The starting design is a helical, 65-residue minibinder set against a lysine- and arginine-rich face of its target, Mucin-1 from Actinomycetes (possibly a single domain).

Target sequence: MRKIPTVFQRDPENRKRVLPSANPECQWVLDGEGVATRKYDGTCVLLDDEGTWWARREVRPGRERPPGYRPVMTDENTGKTMGWEPVDQSSYATCHVEAVARSSAWKPGTYELIGPKINGNPEGVEGHELVAHADAERFELPRDLDGLRTWILAHPRYEGVVWHHPDGRRAKLKHRDFI

Starting binder: DELREVAEELIEKYENGEIMDYDSDIQLMRQELIEFLRDEGVTDVDAFNAMTIEQLIALAKEYLQ

The binder's second helix supplies much of the interface. Its Asp23 and Asp25 pair with target lysines, Glu32 and Glu35 pair with target arginines, and Leu28 packs in between. From the third helix, Asn49 and Ala50 hydrogen-bond to the backbone of target loops. All structures and outcomes here are computed, so experiments might tell a different story.

Each design adds mutations to the incumbent, the best binder so far.

## Design 1: Asn49 and Met51

With leucine in place of Asn49 and tyrosine in place of Met51, the modelled interaction gets weaker. Leucine cannot reproduce the asparagine's side-chain hydrogen bonds to target Ser91. That may matter, but there is no reliable pose to check.

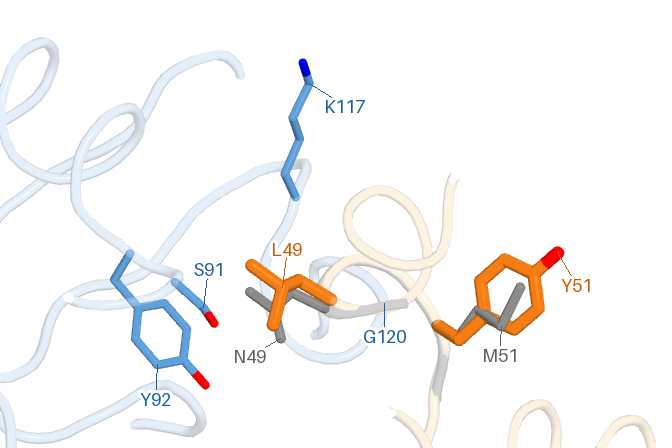
Leucine and tyrosine in place of Asn49 and Met51, with old side chains gray, new ones orange, and target Ser91, Tyr92, Lys117 and Gly120 blue. The close-ups each come from a single predicted structure, whose polar contacts are dashed; the description keeps to bonds found in a majority of the models.

## Design 2: Leu3 and Gln31

Glutamine in place of Leu3 and leucine in place of Gln31 weaken the modelled interaction. The new glutamine hydrogen-bonds to target Arg63, and the leucine rests against target Arg57. However, binder positions 31 and 27 lose their hydrogen bonds to the target backbone, apparently a poor trade.

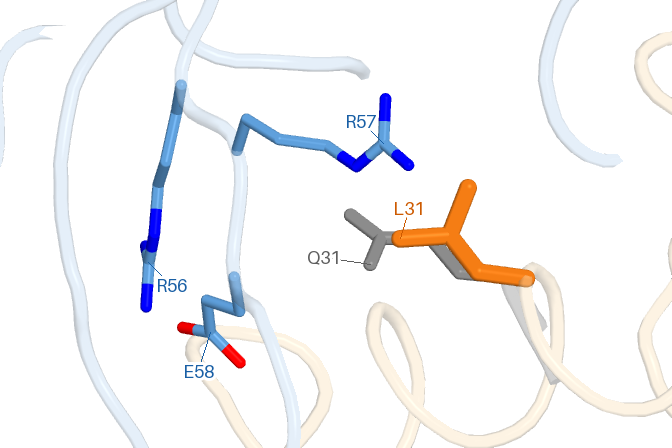
Leucine in place of Gln31, beside target Arg56, Arg57 and Glu58.

## Design 3: Ser24 and Met51

Arginine in place of Ser24, with serine in place of Met51, gives a weaker modelled interaction. Both originals only graze the target, and the variant's placement is uncertain. A long, positive arginine may fit badly near target Lys80.

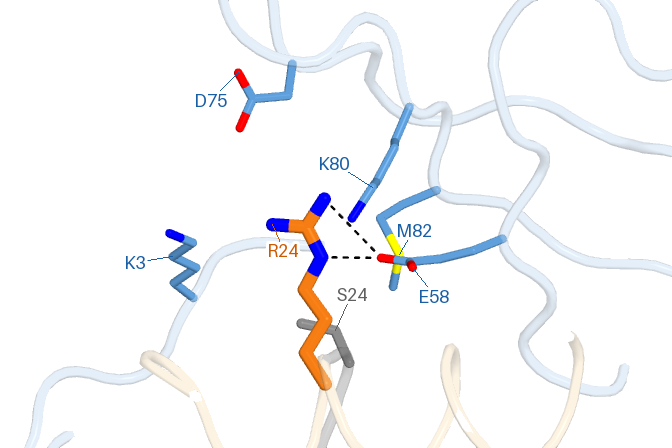
Arginine in place of Ser24, near target Glu58, Lys80 and Met82.

## Design 4: Glu2 and Glu32

The modelled interaction weakens with phenylalanine in place of Glu2 and proline in place of Glu32. No dependable pose emerges, but neither replacement can keep the glutamates' salt bridges to target arginines, and proline may distort the second helix.

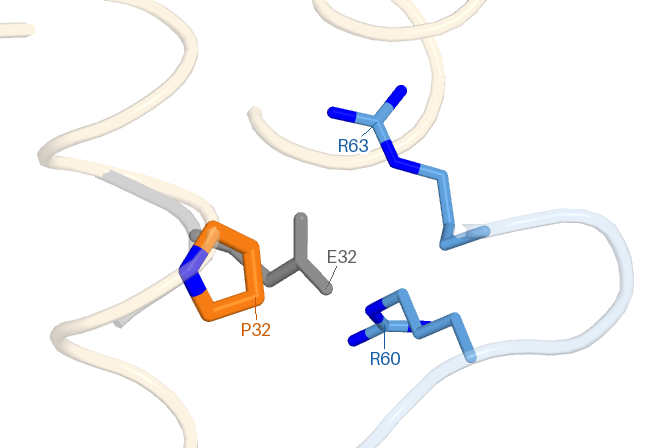
Proline in place of Glu32, with target Arg60 and Arg63.

## Design 5: Asp23 and Asp25

Tyrosines in place of Asp23 and Asp25 make the modelled interaction much weaker. The aspartates had paired with target Lys39, Lys174 and Lys3. Bulky, neutral rings probably suit this positive patch poorly, though their positions are unresolved.

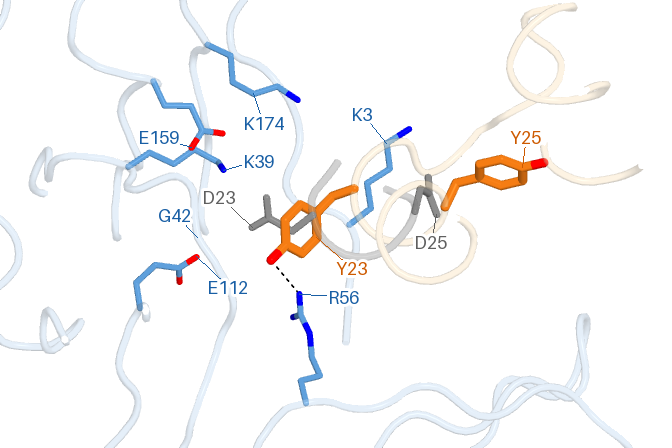
Tyrosines in place of Asp23 and Asp25, near target Lys3, Lys39 and Lys174.

## Design 6: Asp21 and Glu32

With asparagine in place of Asp21 and isoleucine in place of Glu32, the modelled interaction weakens sharply. Both remove negative charge, and isoleucine cannot form salt bridges with target Arg60 and Arg63. Without a trustworthy pose, that explanation stays tentative.

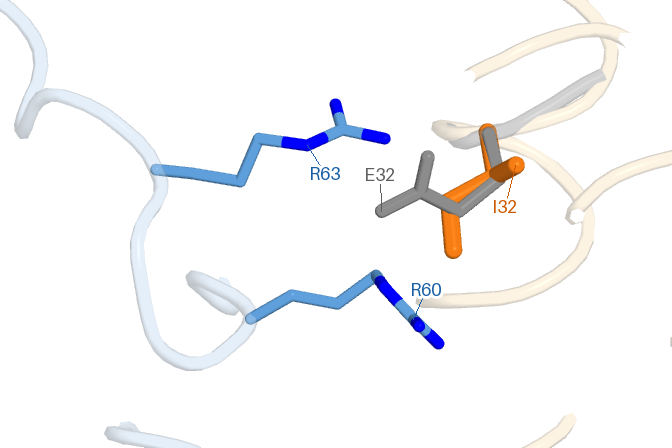
Isoleucine in place of Glu32, laid onto the incumbent's pose beside target Arg60 and Arg63.

## Design 7: Asp1 and Gln27

Serine in place of Asp1 and methionine in place of Gln27 strengthen the modelled interaction, and both carry forward. Methionine gives up a hydrogen bond to the target backbone but lies against target Arg56 and Glu58, whose carbon stems plausibly suit a flexible, nonpolar neighbour. Binder Asp21 also gains a salt bridge to target Arg10 and a backbone hydrogen bond with target Lys172. Position 1 makes no lasting contact either way, though it could contribute indirectly.

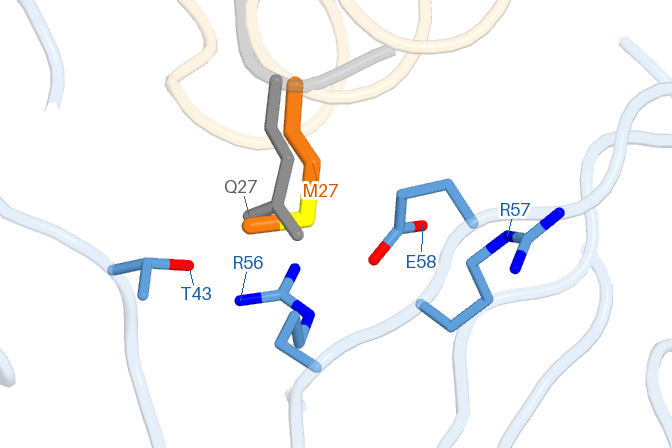
Methionine in place of Gln27, with target Thr43, Arg56, Arg57 and Glu58.

## Design 8: Lys13 and Glu18

Arginine in place of Lys13 and tyrosine in place of Glu18 leave the modelled interaction weaker. The glutamate had brushed target Arg15, and neither replacement holds a contact. Binder Ser24 even gains a hydrogen bond, so the contacts do not explain the decline.

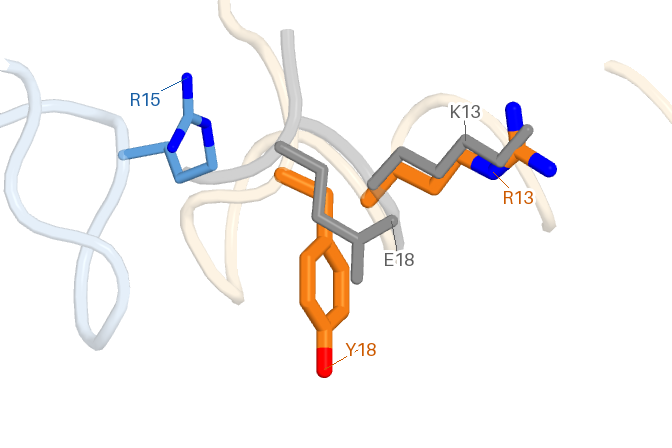
Arginine and tyrosine in place of Lys13 and Glu18, with target Arg15.

## Design 9: Asn49 and Met51

The modelled interaction gets weaker with glutamine in place of Asn49 and asparagine in place of Met51. The longer amide at 49 hydrogen-bonds to target Tyr92 instead of Ser91, while position 51 stays peripheral. Binder Asp21 loses its recently gained bonds, suggesting a shift in how the binder sits.

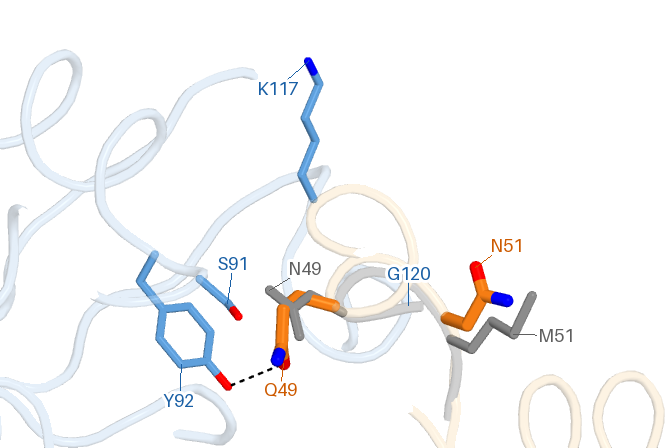
Glutamine and asparagine in place of Asn49 and Met51, near target Ser91 and Tyr92.

## Design 10: Val6 and Asn49

Glutamine in place of Val6, with aspartate in place of Asn49, greatly weakens the modelled interaction. Position 6 trades packing against target Arg60 for a hydrogen bond. The aspartate keeps a bond to target Ser91's side chain but loses the one to its backbone, probably because it lacks asparagine's donor group. Binder Asp21 again loses its bonds.

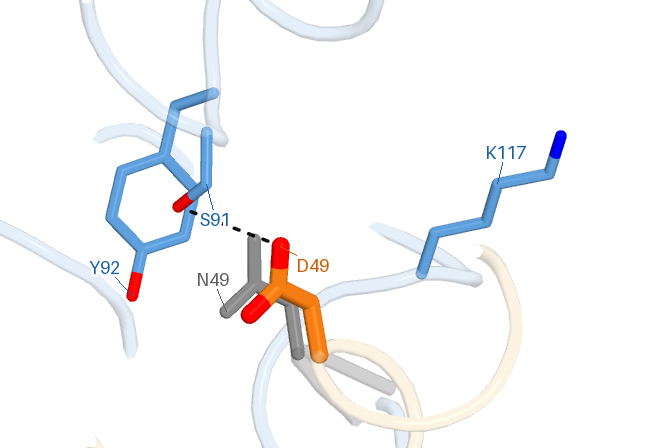
Aspartate in place of Asn49, beside target Ser91, Tyr92 and Lys117.

## Design 11: Tyr22 and Glu35

With aspartates in place of Tyr22 and Glu35, the modelled interaction gets stronger, making this the incumbent. Position 22 still touches target Lys3 and now adds a salt bridge to it. Position 35, which had drifted to a glancing contact with target Arg63, pairs with it again, and binder Ser24 hydrogen-bonds to target Glu58. Better charge matching at either site could explain the gain.

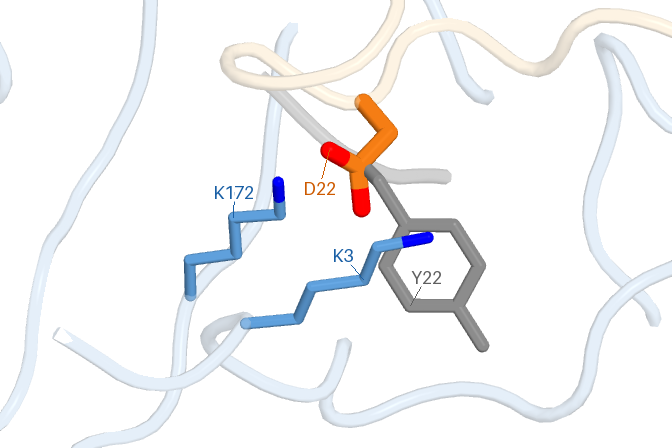
Aspartate in place of Tyr22, near target Lys3 and Lys172.

## Design 12: Tyr14 and Leu28

Phenylalanine in place of Tyr14 and alanine in place of Leu28 yield a far weaker modelled interaction. Either ring only skims target Lys16. Leucine, however, had spanned target Glu58, Arg60 and Lys80, and alanine reaches only the lysine. Other contacts with target Arg60 and Arg63 vanish too, suggesting that leucine's bulk supports this region.

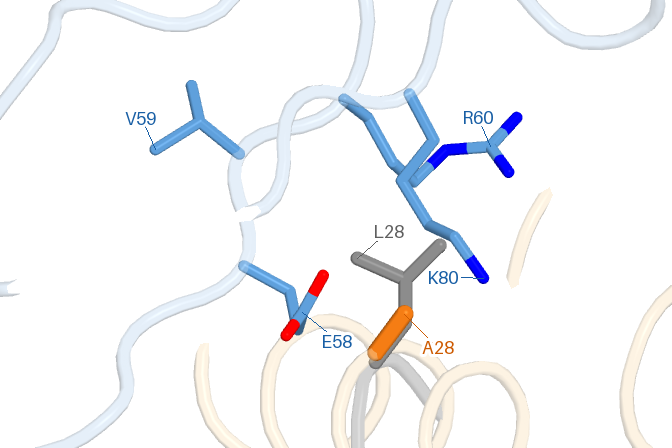
Alanine in place of Leu28, with target Glu58, Arg60 and Lys80.

## Design 13: Glu2 and Asp25

The modelled interaction becomes much weaker with isoleucine in place of Glu2 and serine in place of Asp25. Position 2 loses its salt bridge, by now to target Arg60, and position 25 loses those to target Lys3 and Lys80. Binder Asp23 also loses its bridge to target Lys174. Reduced charge pairing is the likely cause.

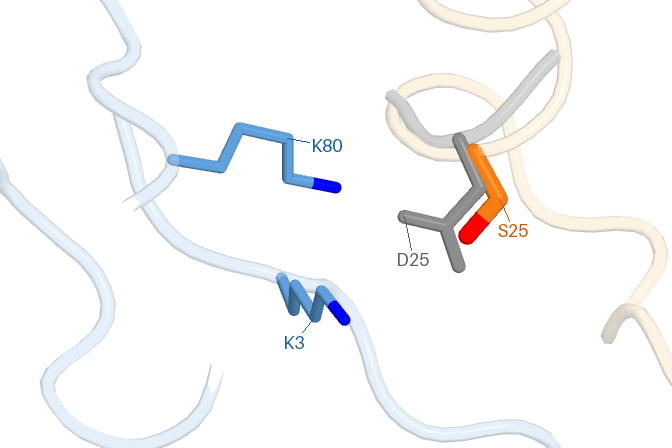
Serine in place of Asp25, beside target Lys3 and Lys80.

## Design 14: Glu2 and Glu32

Glycine in place of Glu2 and aspartate in place of Glu32 weaken the modelled interaction. The shorter acid keeps its salt bridges, but binder positions 2 and 6 let go of target Arg60, and binder Ser24 loses a hydrogen bond to target Lys80. Glycine may also loosen the first helix.

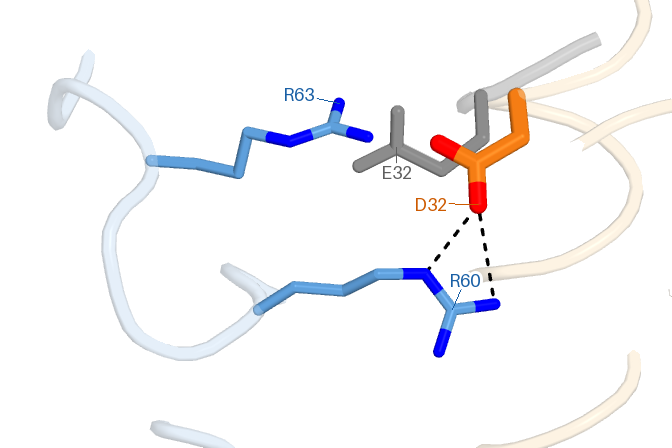
Aspartate in place of Glu32, with target Arg60 and Arg63.

## Design 15: Val6 and Gln31

With isoleucine in place of Val6 and histidine in place of Gln31, the modelled interaction is weaker. Isoleucine preserves the packing against target Arg60, whose salt bridge moves from binder Glu2 to Glu9. Histidine, like the earlier leucine, leans on target Arg57 and loses the bond to target Glu58's backbone, suggesting that this bond matters.

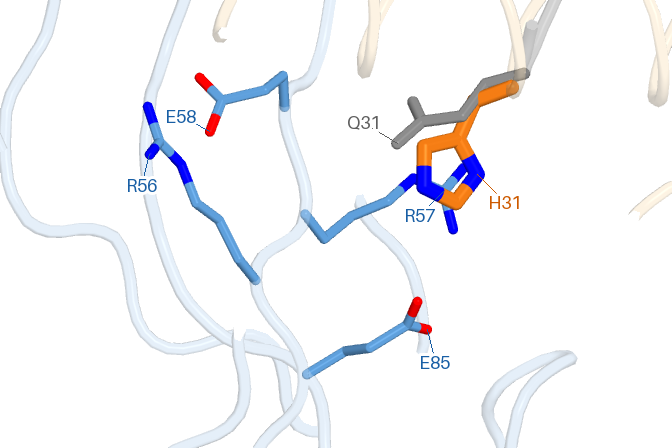
Histidine in place of Gln31, near target Arg57 and Glu58.

## Design 16: Glu18 and Asp46

Tyrosine in place of Glu18 and glutamate in place of Asp46 make the modelled interaction stronger, and both are kept. Two marginal contacts fill out: tyrosine lies against target Arg15, and the longer acid reaches target Lys117 to form a salt bridge. Binder Glu15 and Met20 gain contacts, while Asp22 loses its bridge to target Lys3. The same tyrosine appeared in the unsuccessful design 8, so the glutamate or the changed background may make the difference.

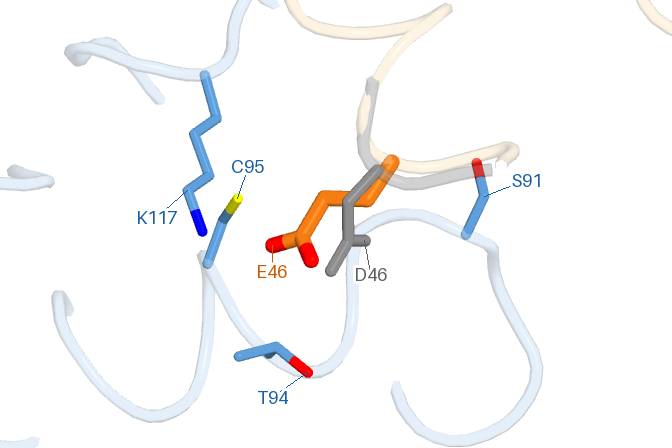
Glutamate in place of Asp46, with target Ser91, Thr94, Cys95 and Lys117.

## What the predictions favor

The best design overall combines the mutations of designs 7, 11 and 16: SELREVAEELIEKYENGYIMDDDSDIMLMRQELIDFLRDEGVTDVEAFNAMTIEQLIALAKEYLQ

Its modelled interaction is much stronger than the starting design's, and its interface is predicted with confidence.

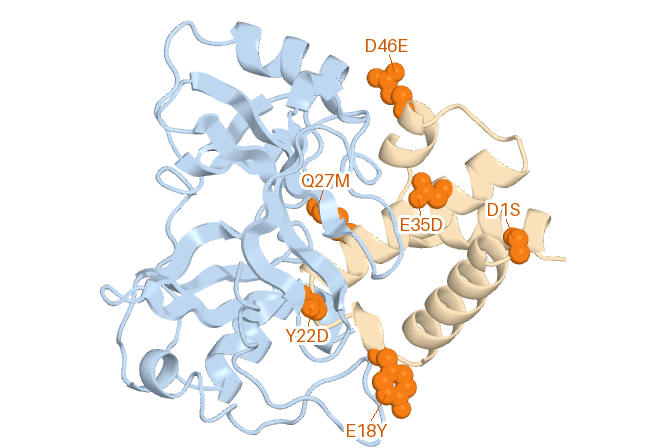
The final complex, with the target pale blue, the binder pale orange and side chains changed from the start as orange spheres.

The predictions favor an acidic binder face matched to the target's lysines and arginines: aspartates at binder positions 21, 22, 23, 25 and 35, and glutamates at 2, 32 and 46. Amid these charges, they favor substantial nonpolar side chains, Met27 and Leu28, against the stems of the target's charged residues. They also prefer particular amides, with binder Gln31 bonding to the backbone of target Glu58, and binder Asn49 to that of target Ser91.

Because mutations came in pairs, each positional preference is an inference. Together, the predictions argue against removing interface acids, shrinking binder Leu28, putting a large positive side chain at position 24, or exchanging those amides, even for a close relative in the case of Asn49.